# Nanobody substitutions against Baculoviral IAP repeat-containing protein 3

The target is human Baculoviral IAP repeat-containing protein 3.

Target sequence: MGSSHHHHHHSSGLVPRGSHMLSCELYRMSTYSTFPAGVPVSERSLARAGFYYTGVNDKVKCFCCGLMLDNWKRGDSPTEKHKKLYPSCRFVQSLNSV

Starting nanobody, numbered sequentially rather than by an antibody scheme: QVQLVETGGGLVQAGGSLRLSCAASGNSVRFLLMGWYRQAPGKQRELVAAIISSGIPFYADSVQGRFTISRDNAKNAVYLQMNSLTPEDTAVYFCNAFGLNPRDPERVIFYWGQGTQVTVSS

Modelled complex:
């Protein structure tokens, strides 16, 4: 798992500290320090696709839509898999406009 | 070979301040992110603050407003100004950085310092 998740008591207007940090690709890359060796997808490609490391096995989570993926195989494209499985994710949609 | 060297730790009274410094020794490497983690006895290592090469900082909620991270890219150095310290800040503080693997730029290499003890007495 990367950095903070936030518990809140009754507020829809929480200060976006944790989610703001995870919107930064370099910060998402920083969550991979304990990522297992030998996983056949790169940390950069995972971070580029919106994912941060959960800290468990090879499981990653999108900062925007919360999609969780694991069991990565050689040949997988994190961006294409994200787009296929959750095309309505606002982060995924931002990748399409570029 | 890159080594991260921390300085500035020590014993301080609650309410006091410390400034930690960390610099890379060895070959010059451009770090994409530098930062500080800490580990108290019996706890997992946790992020304190990080700063990317453009100067944008990130802080753990527990230190927001009390700690300030900065970096000097020319010296490959990162600094943590710690104000309003409390006993809960007592931990070993580790400098951390990462850069791209030169043999495979799709992979990253993480670098860790040896750690410096910070002890805040009440």
């Amino acid at each position: 798992m990367g950095s903070s998740h936030h518990h809140h008591h009754h507020s829809s207007g929480l200060v976006p500290r944790g989610s703001h940090m995870l919107s930064c690709e370099l910060y998402r890359m920083s969550t991979y320090s304990t990522f297992p060796a030998g996983v056949p997808v790169s940390e950069r490609s995972l971070a580029r696709a919106g994912f941060y490391y959960t800290g468990v096995n090879d499981k990653v989570k999108c900062f925007c839509c919360g999609l969780m993926l694991d069991n990565w195989k050689r040949g997988d494209s994190p961006t294409e898999k994200h787009k296929k499985l959750y095309p309505s994710c606002r982060f995924v949609q931002s990748l399409n406009s570029v | 070979q890159v080594q991260l060297v921390e300085t500035g730790g020590g014993l301080v009274q609650a309410g006091g301040s410390l400034r930690l410094s960390c610099a890379a020794s060895g070959n010059s490497v451009r770090f994409l992110l530098m930062g500080w983690y800490r580990q108290a006895p019996g706890k997992q290592r946790e992020l304190v603050a990080a700063i990317i090469s453009s100067g944008i900082p990130f802080y753990a909620d527990s230190v927001q407003g009390r700690f300030t991270i900065s970096r000097d890219n020319a010296k490959n150095a990162v600094y943590l100004q710690m104000n309003s310290l409390t006993p809960e800040d007592t931990a070993v503080y580790f400098c951390n950085a990462f850069g791209l693997n030169p043999r495979d730029p799709e992979r990253v290499i993480f670098y860790w310092g040896q750690g410096t003890q910070v002890t805040v007495s009440s």

All structures and binding outcomes here are computed predictions, not measurements.

## Trial 1: L32A

L32A, in the binder's CDR1, leaves predicted affinity about the same. The leucine rests against target L26, which alanine only grazes. The pose shifts, however, and binder L33 picks up target Y27, possibly offsetting the loss. The starting design remains the baseline.

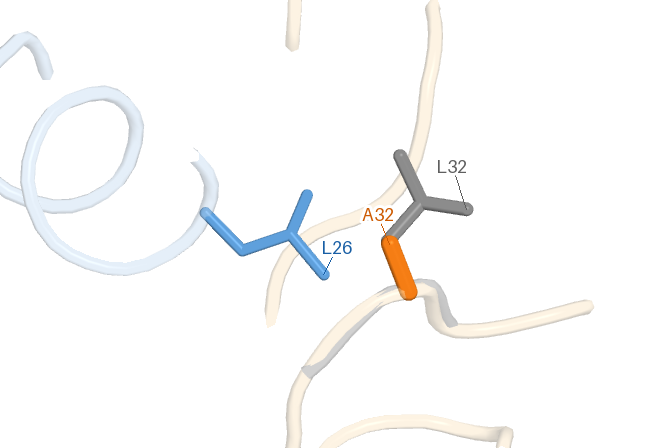
L32A beside target L26, with the old binder laid onto the new pose; the old side chain is gray, the new one orange and target residues blue. The close-ups each come from a single predicted structure, whose polar contacts are dashed; the discussion ignores those that don't recur across predictions.

## Trial 2: R30S+D104N

With R30S in CDR1 and D104N in CDR3, predicted affinity rises. Each replaces a charged side chain with a neutral polar one, and the pose shifts. Neither position touches the target consistently before or after, so the contacts do not explain the gain. Both substitutions enter the baseline.

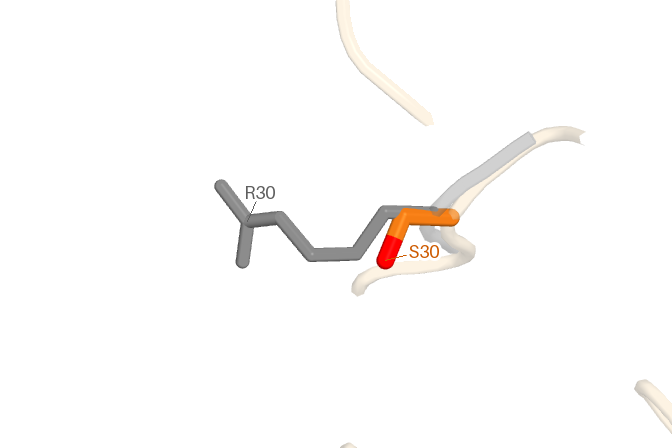
R30S, with no target residue near enough to draw.

## Trial 3: V108L

V108L, in CDR3, is predicted to boost binding. Valine contacts only target E43, while leucine also reaches M29 and R44. Its extra carbon probably lets it fill the space between the methionine and the aliphatic stems of the charged residues. That appears to outweigh binder F98 losing touch with target L26, and L108 is carried forward.

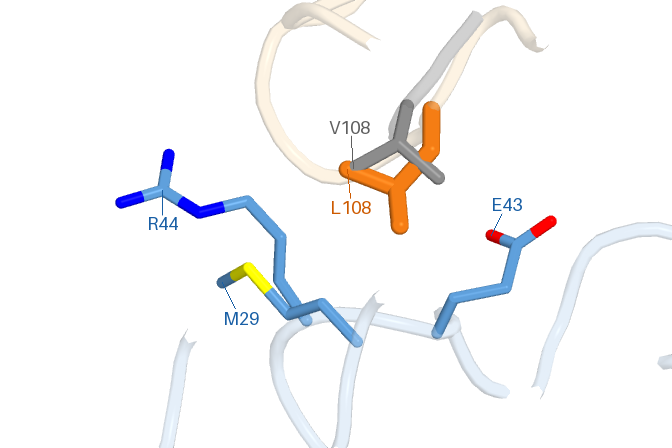
V108L among target M29, E43 and R44.

## Trial 4: F98I

F98I, in CDR3, makes predicted binding much weaker. Phenylalanine lies against M29 and S30 on a target helix, whereas isoleucine keeps only S30. Hydrophobicity alone seems insufficient: the shorter, branched side chain probably cannot cover the surface that the flat ring does. F98 stays.

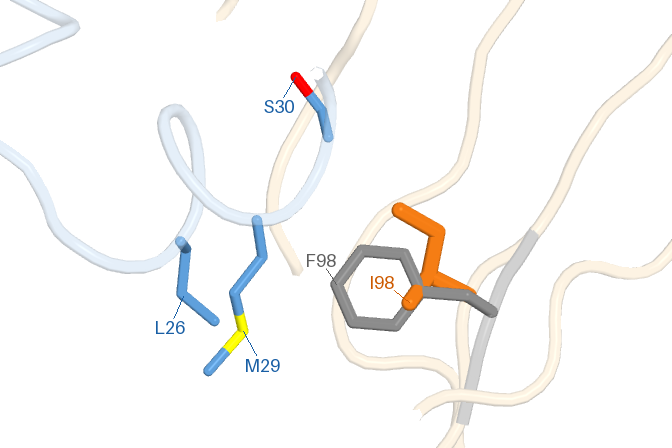
F98I with target L26, M29 and S30.

## Trial 5: F58L

Predicted affinity falls with F58L in CDR2. The ring contacts target M21 and C24; leucine keeps M21 but trades C24 for Y27. The pose also moves, and binder L33 loses target S30. The broader aromatic side chain may seat the nanobody better on this hydrophobic patch, and the baseline keeps it.

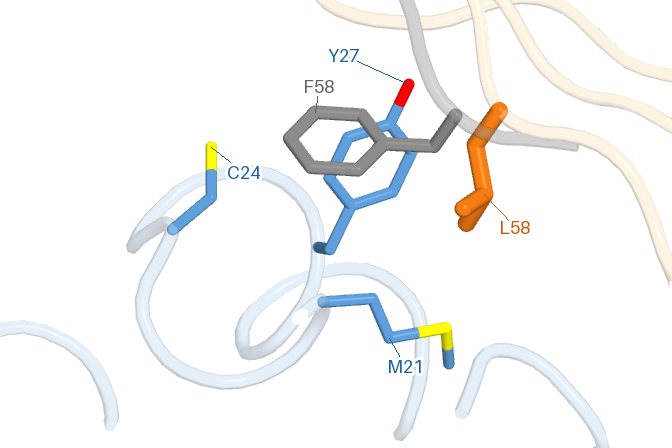
F58L next to target M21, C24 and Y27.

## Trial 6: F98W+P105I

The CDR3 pair F98W+P105I ranks far worse and is dropped. Tryptophan adds target L26 to the M29 and S30 contacts, and I105 preserves the backbone hydrogen bond to target R44, but binder L33 loses target S30. The larger ring may crowd the interface, or removing proline may loosen the loop; this trial cannot separate the two.

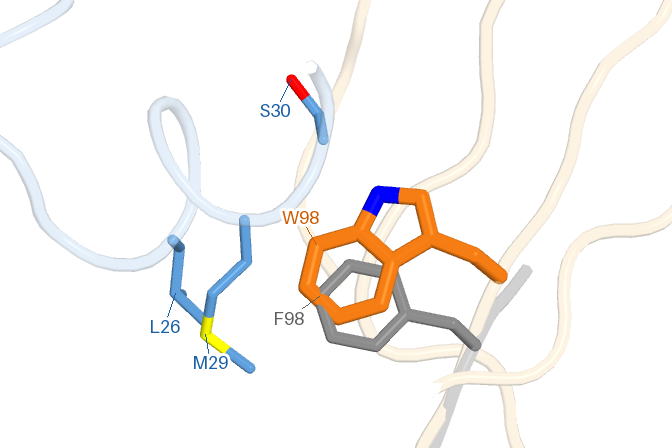
F98W alongside target L26, M29 and S30.

## Trial 7: Y59F+R107N

Combining Y59F in CDR2 with R107N in CDR3 sharply lowers predicted affinity. In the baseline, Y59 just brushes target M21. Binder R107 does much more, hydrogen bonding to the backbone of target V39 and V41, lying against S42 and forming a salt bridge with E43.

The variant cannot be placed reliably, so its contacts are unknown. Losing arginine's reach and charge is the likelier cause, though it is not isolated. Neither substitution is kept.

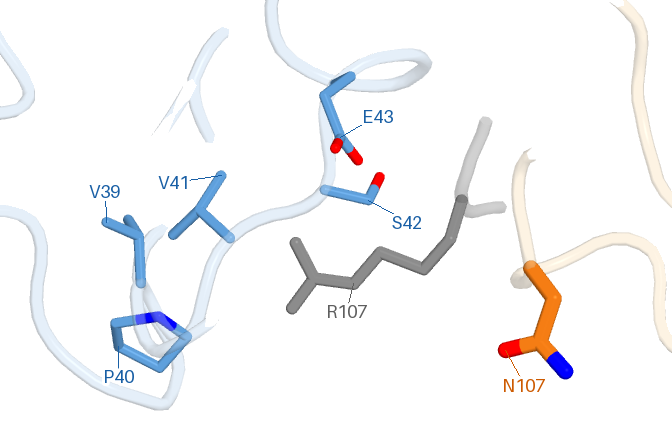
R107N laid onto the earlier design's pose, with target V39 through E43.

## Trial 8: F98Y+L100Q

Predicted binding is far weaker with F98Y+L100Q, both in CDR3. Tyrosine retains target M29 and S30 and adds a hydrogen bond to the L26 backbone. Glutamine hardly reaches target R44, against which leucine sat. Burying a hydroxyl may cost more than the new bond returns, or the lost nonpolar contact may matter. The baseline is unchanged.

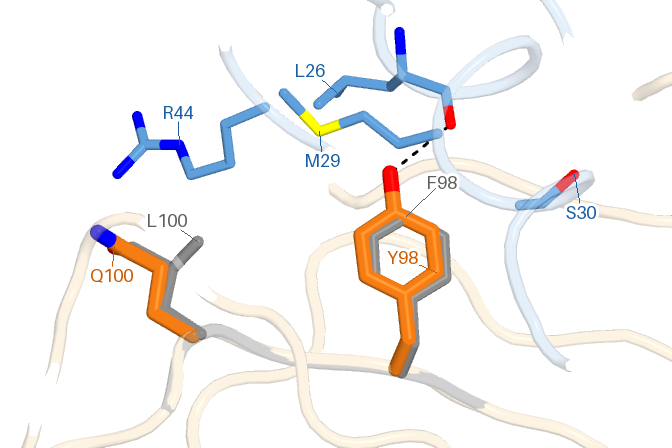
F98Y+L100Q with target L26, M29, S30 and R44.

## Trial 9: P57T+G99T

P57T in CDR2 plus G99T in CDR3 gives higher predicted affinity, and both join the baseline. Neither position has a persistent target contact in either design, so the contacts offer no explanation. They neighbor binder F58 and F98, and altered backbone flexibility might help position those rings, but that is conjecture.

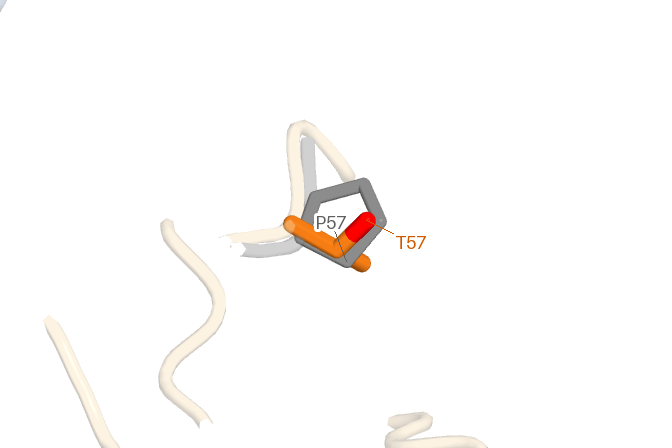
P57T, with the old binder laid onto the new pose and no target residue close enough to show.

## Trial 10: I52Y+R107S

I52Y in CDR2 together with R107S in CDR3 is predicted to diminish binding greatly. No dependable pose emerges. Serine is probably too short to reproduce arginine's bonds to target V39 and V41, and it has no charge to pair with E43. Tyrosine could also be too bulky where I52 meets target L26. The pair is discarded.

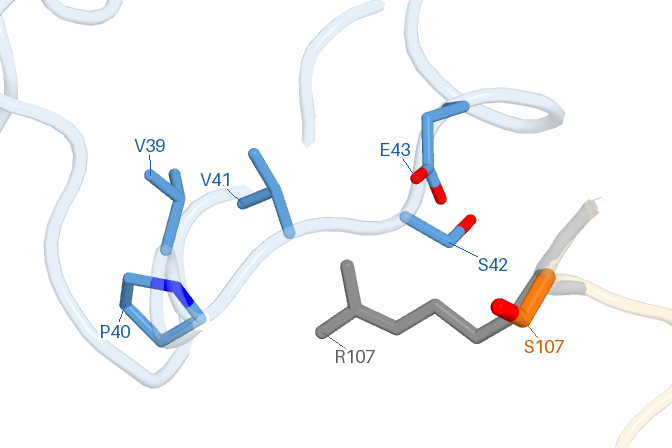
R107S near target V39 through E43.

## Trial 11: P105T+F110W

With P105T+F110W in CDR3, predicted affinity falls steeply. T105 keeps the backbone hydrogen bond to target R44, and W110 touches target S30, Y32 and S33 as phenylalanine did. Yet the pose shifts, and binder framework residue W112 loses target S33. A bulkier ring or a less constrained loop could be disturbing the fit. The baseline stands.

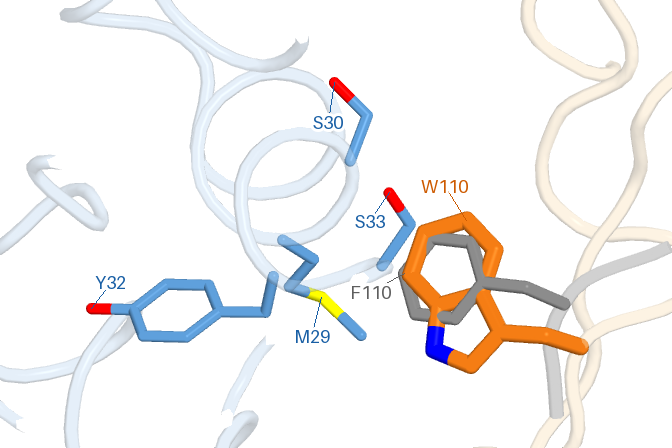
F110W with target M29, S30, Y32 and S33.

## Trial 12: P105D+R107D

P105D+R107D puts two acidic residues in CDR3 and ranks far worse. D105 keeps the backbone hydrogen bond to target R44 and adds a salt bridge to it. D107, however, loses arginine's bonds to target V39, V41 and E43 and only skims S42.

The charge reversal may also bring repulsion from E43. Whatever the new salt bridge contributes, it does not rescue the pair, which is set aside.

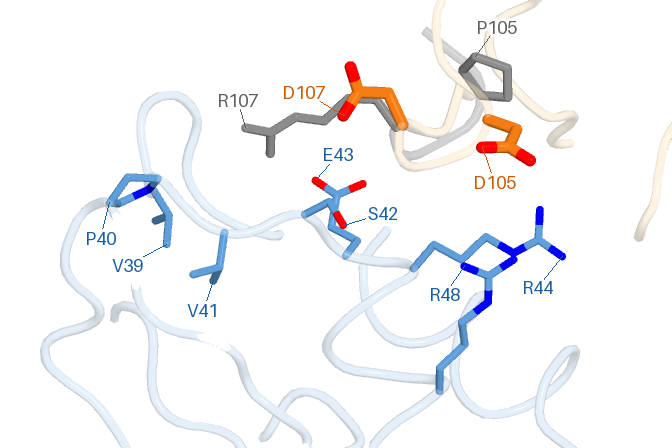
P105D+R107D with target V39 through R44, and R48.

## Trial 13: L33R+Y59P

Predicted affinity is much lower after L33R in CDR1 and Y59P in CDR2. Position 33 still meets target S30 and position 59 still grazes target M21, while binder W112 loses target S33. These small changes explain little. A partly buried charge, or a proline distorting the backbone beside binder F58, could be responsible. Neither is carried forward.

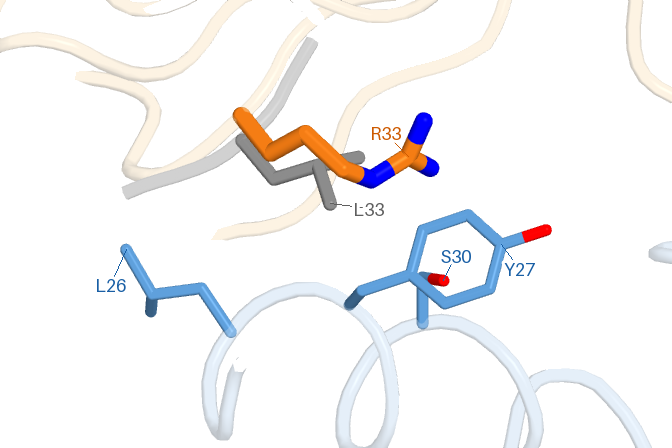
L33R beside target L26, Y27 and S30.

## Trial 14: R107P+F110W

The CDR3 substitutions R107P+F110W greatly weaken predicted binding, and the complex has no trustworthy pose. Proline can neither donate arginine's hydrogen bonds to target V39 and V41 nor pair with E43. Tryptophan may add crowding near target S30, Y32 and S33, although here, as in trial 11, its effect is not isolated. The baseline holds.

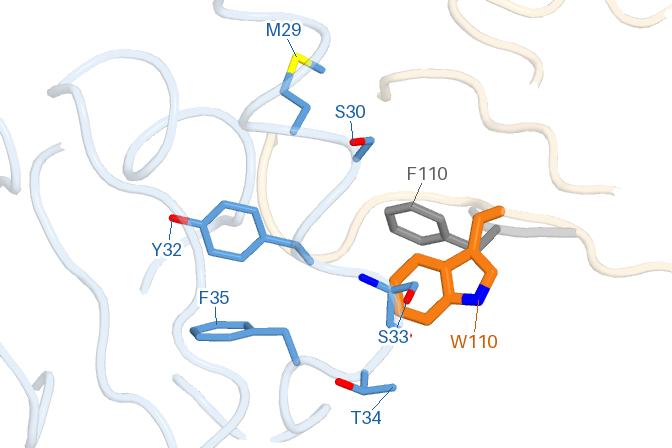
F110W laid onto the earlier design's pose, with target M29, S30 and Y32 through F35.

## Trial 15: F58V+F98S

F58V in CDR2 with F98S in CDR3 ranks far worse and is rejected. In the current baseline, F58 covers target M21, C24 and Y27, and F98 covers target L26, M29 and S30. The variant's placement is uncertain, but shrinking both rings probably removes much of this packing, consistent with trials 4 and 5.

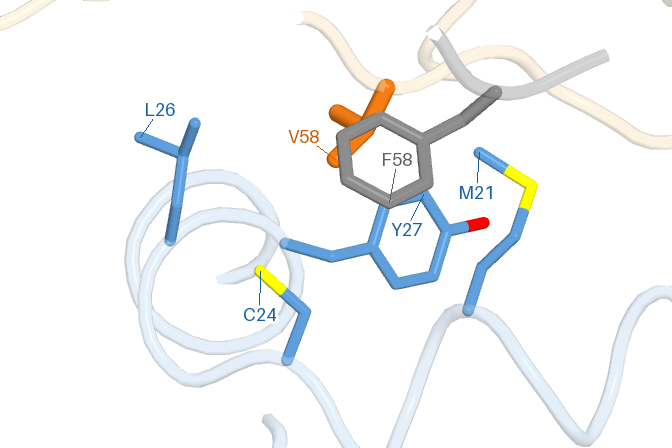
F58V with target M21, C24, L26 and Y27.

## Trial 16: L100F+F110H

Predicted binding is weaker with L100F+F110H in CDR3. F100 keeps target R44 and gains M29, while H110 retains target S30, Y32 and S33, so no lost contact accounts for the result. The smaller, more polar histidine may pack less well, or the ring at 100 may fit awkwardly. Both are left out.

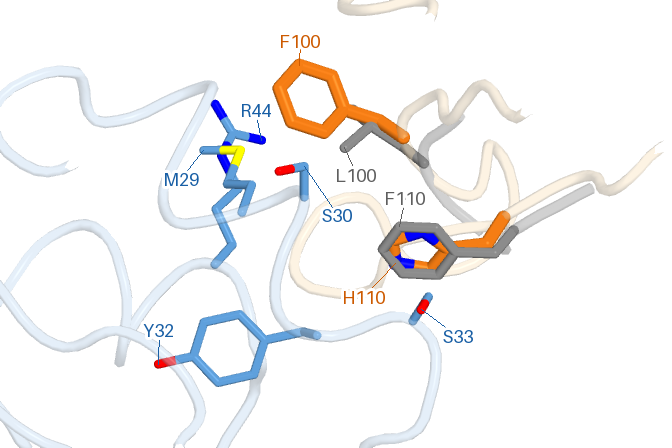
L100F+F110H among target M29, S30, Y32, S33 and R44.

## Trial 17: F98M+R107N

F98M+R107N, both in CDR3, brings a large fall in predicted affinity, with no reliable bound arrangement. Flexible methionine may be a poor replacement for the ring against target L26, M29 and S30. Asparagine, as in trial 7, lacks the charge to form a salt bridge with target E43. The baseline is retained.

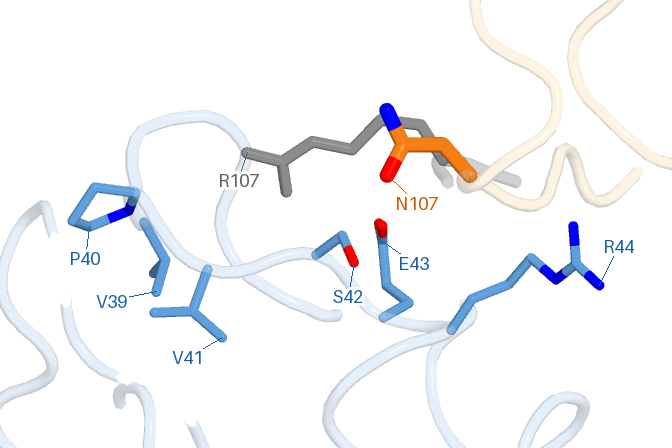
R107N laid onto the earlier design's pose, with target V39 through R44.

## The final design and what the predictions favor

The best design carries R30S+P57T+G99T+D104N+V108L. It ranks far better than the start, and its interface is predicted with confidence.

Final sequence: QVQLVETGGGLVQAGGSLRLSCAASGNSVSFLLMGWYRQAPGKQRELVAAIISSGITFYADSVQGRFTISRDNAKNAVYLQMNSLTPEDTAVYFCNAFTLNPRNPERLIFYWGQGTQVTVSS

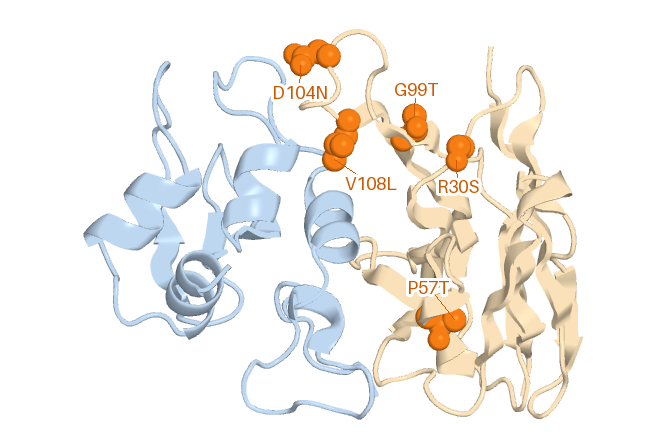
The final complex, with the target pale blue, the binder pale orange and side chains that differ from the start as orange spheres.

Against the target's largely helical M21 to S33 stretch, the predictions favor phenylalanine at binder positions 58 and 98, where single aliphatic replacements lower predicted affinity. Tryptophan and tyrosine at 98, and tryptophan and histidine at 110, also appear in poorer designs, though only in pairs. Binder L32, L33, L47, I52 and W112 complete this surface, with position 32 tolerating alanine in the starting design.

Along target V39 to R48, they favor a long, positively charged arginine at 107, which bonds to the loop backbone and E43. Every variant lacking it ranks far worse, although each carries a second substitution. Leucine is preferred over valine at 108, the only gain traced to a single substitution, and L100 lies against target R44. Binder E106 hydrogen bonds to target S42 and R44 and pairs with R48, but it is never varied.

The predictions argue against resizing the interface phenylalanines, removing or reversing the charge at 107 and, less certainly, replacing P105. They also caution against judging by contacts alone: several variants gain one and rank worse, while two pairs with no lasting target contact raise predicted affinity.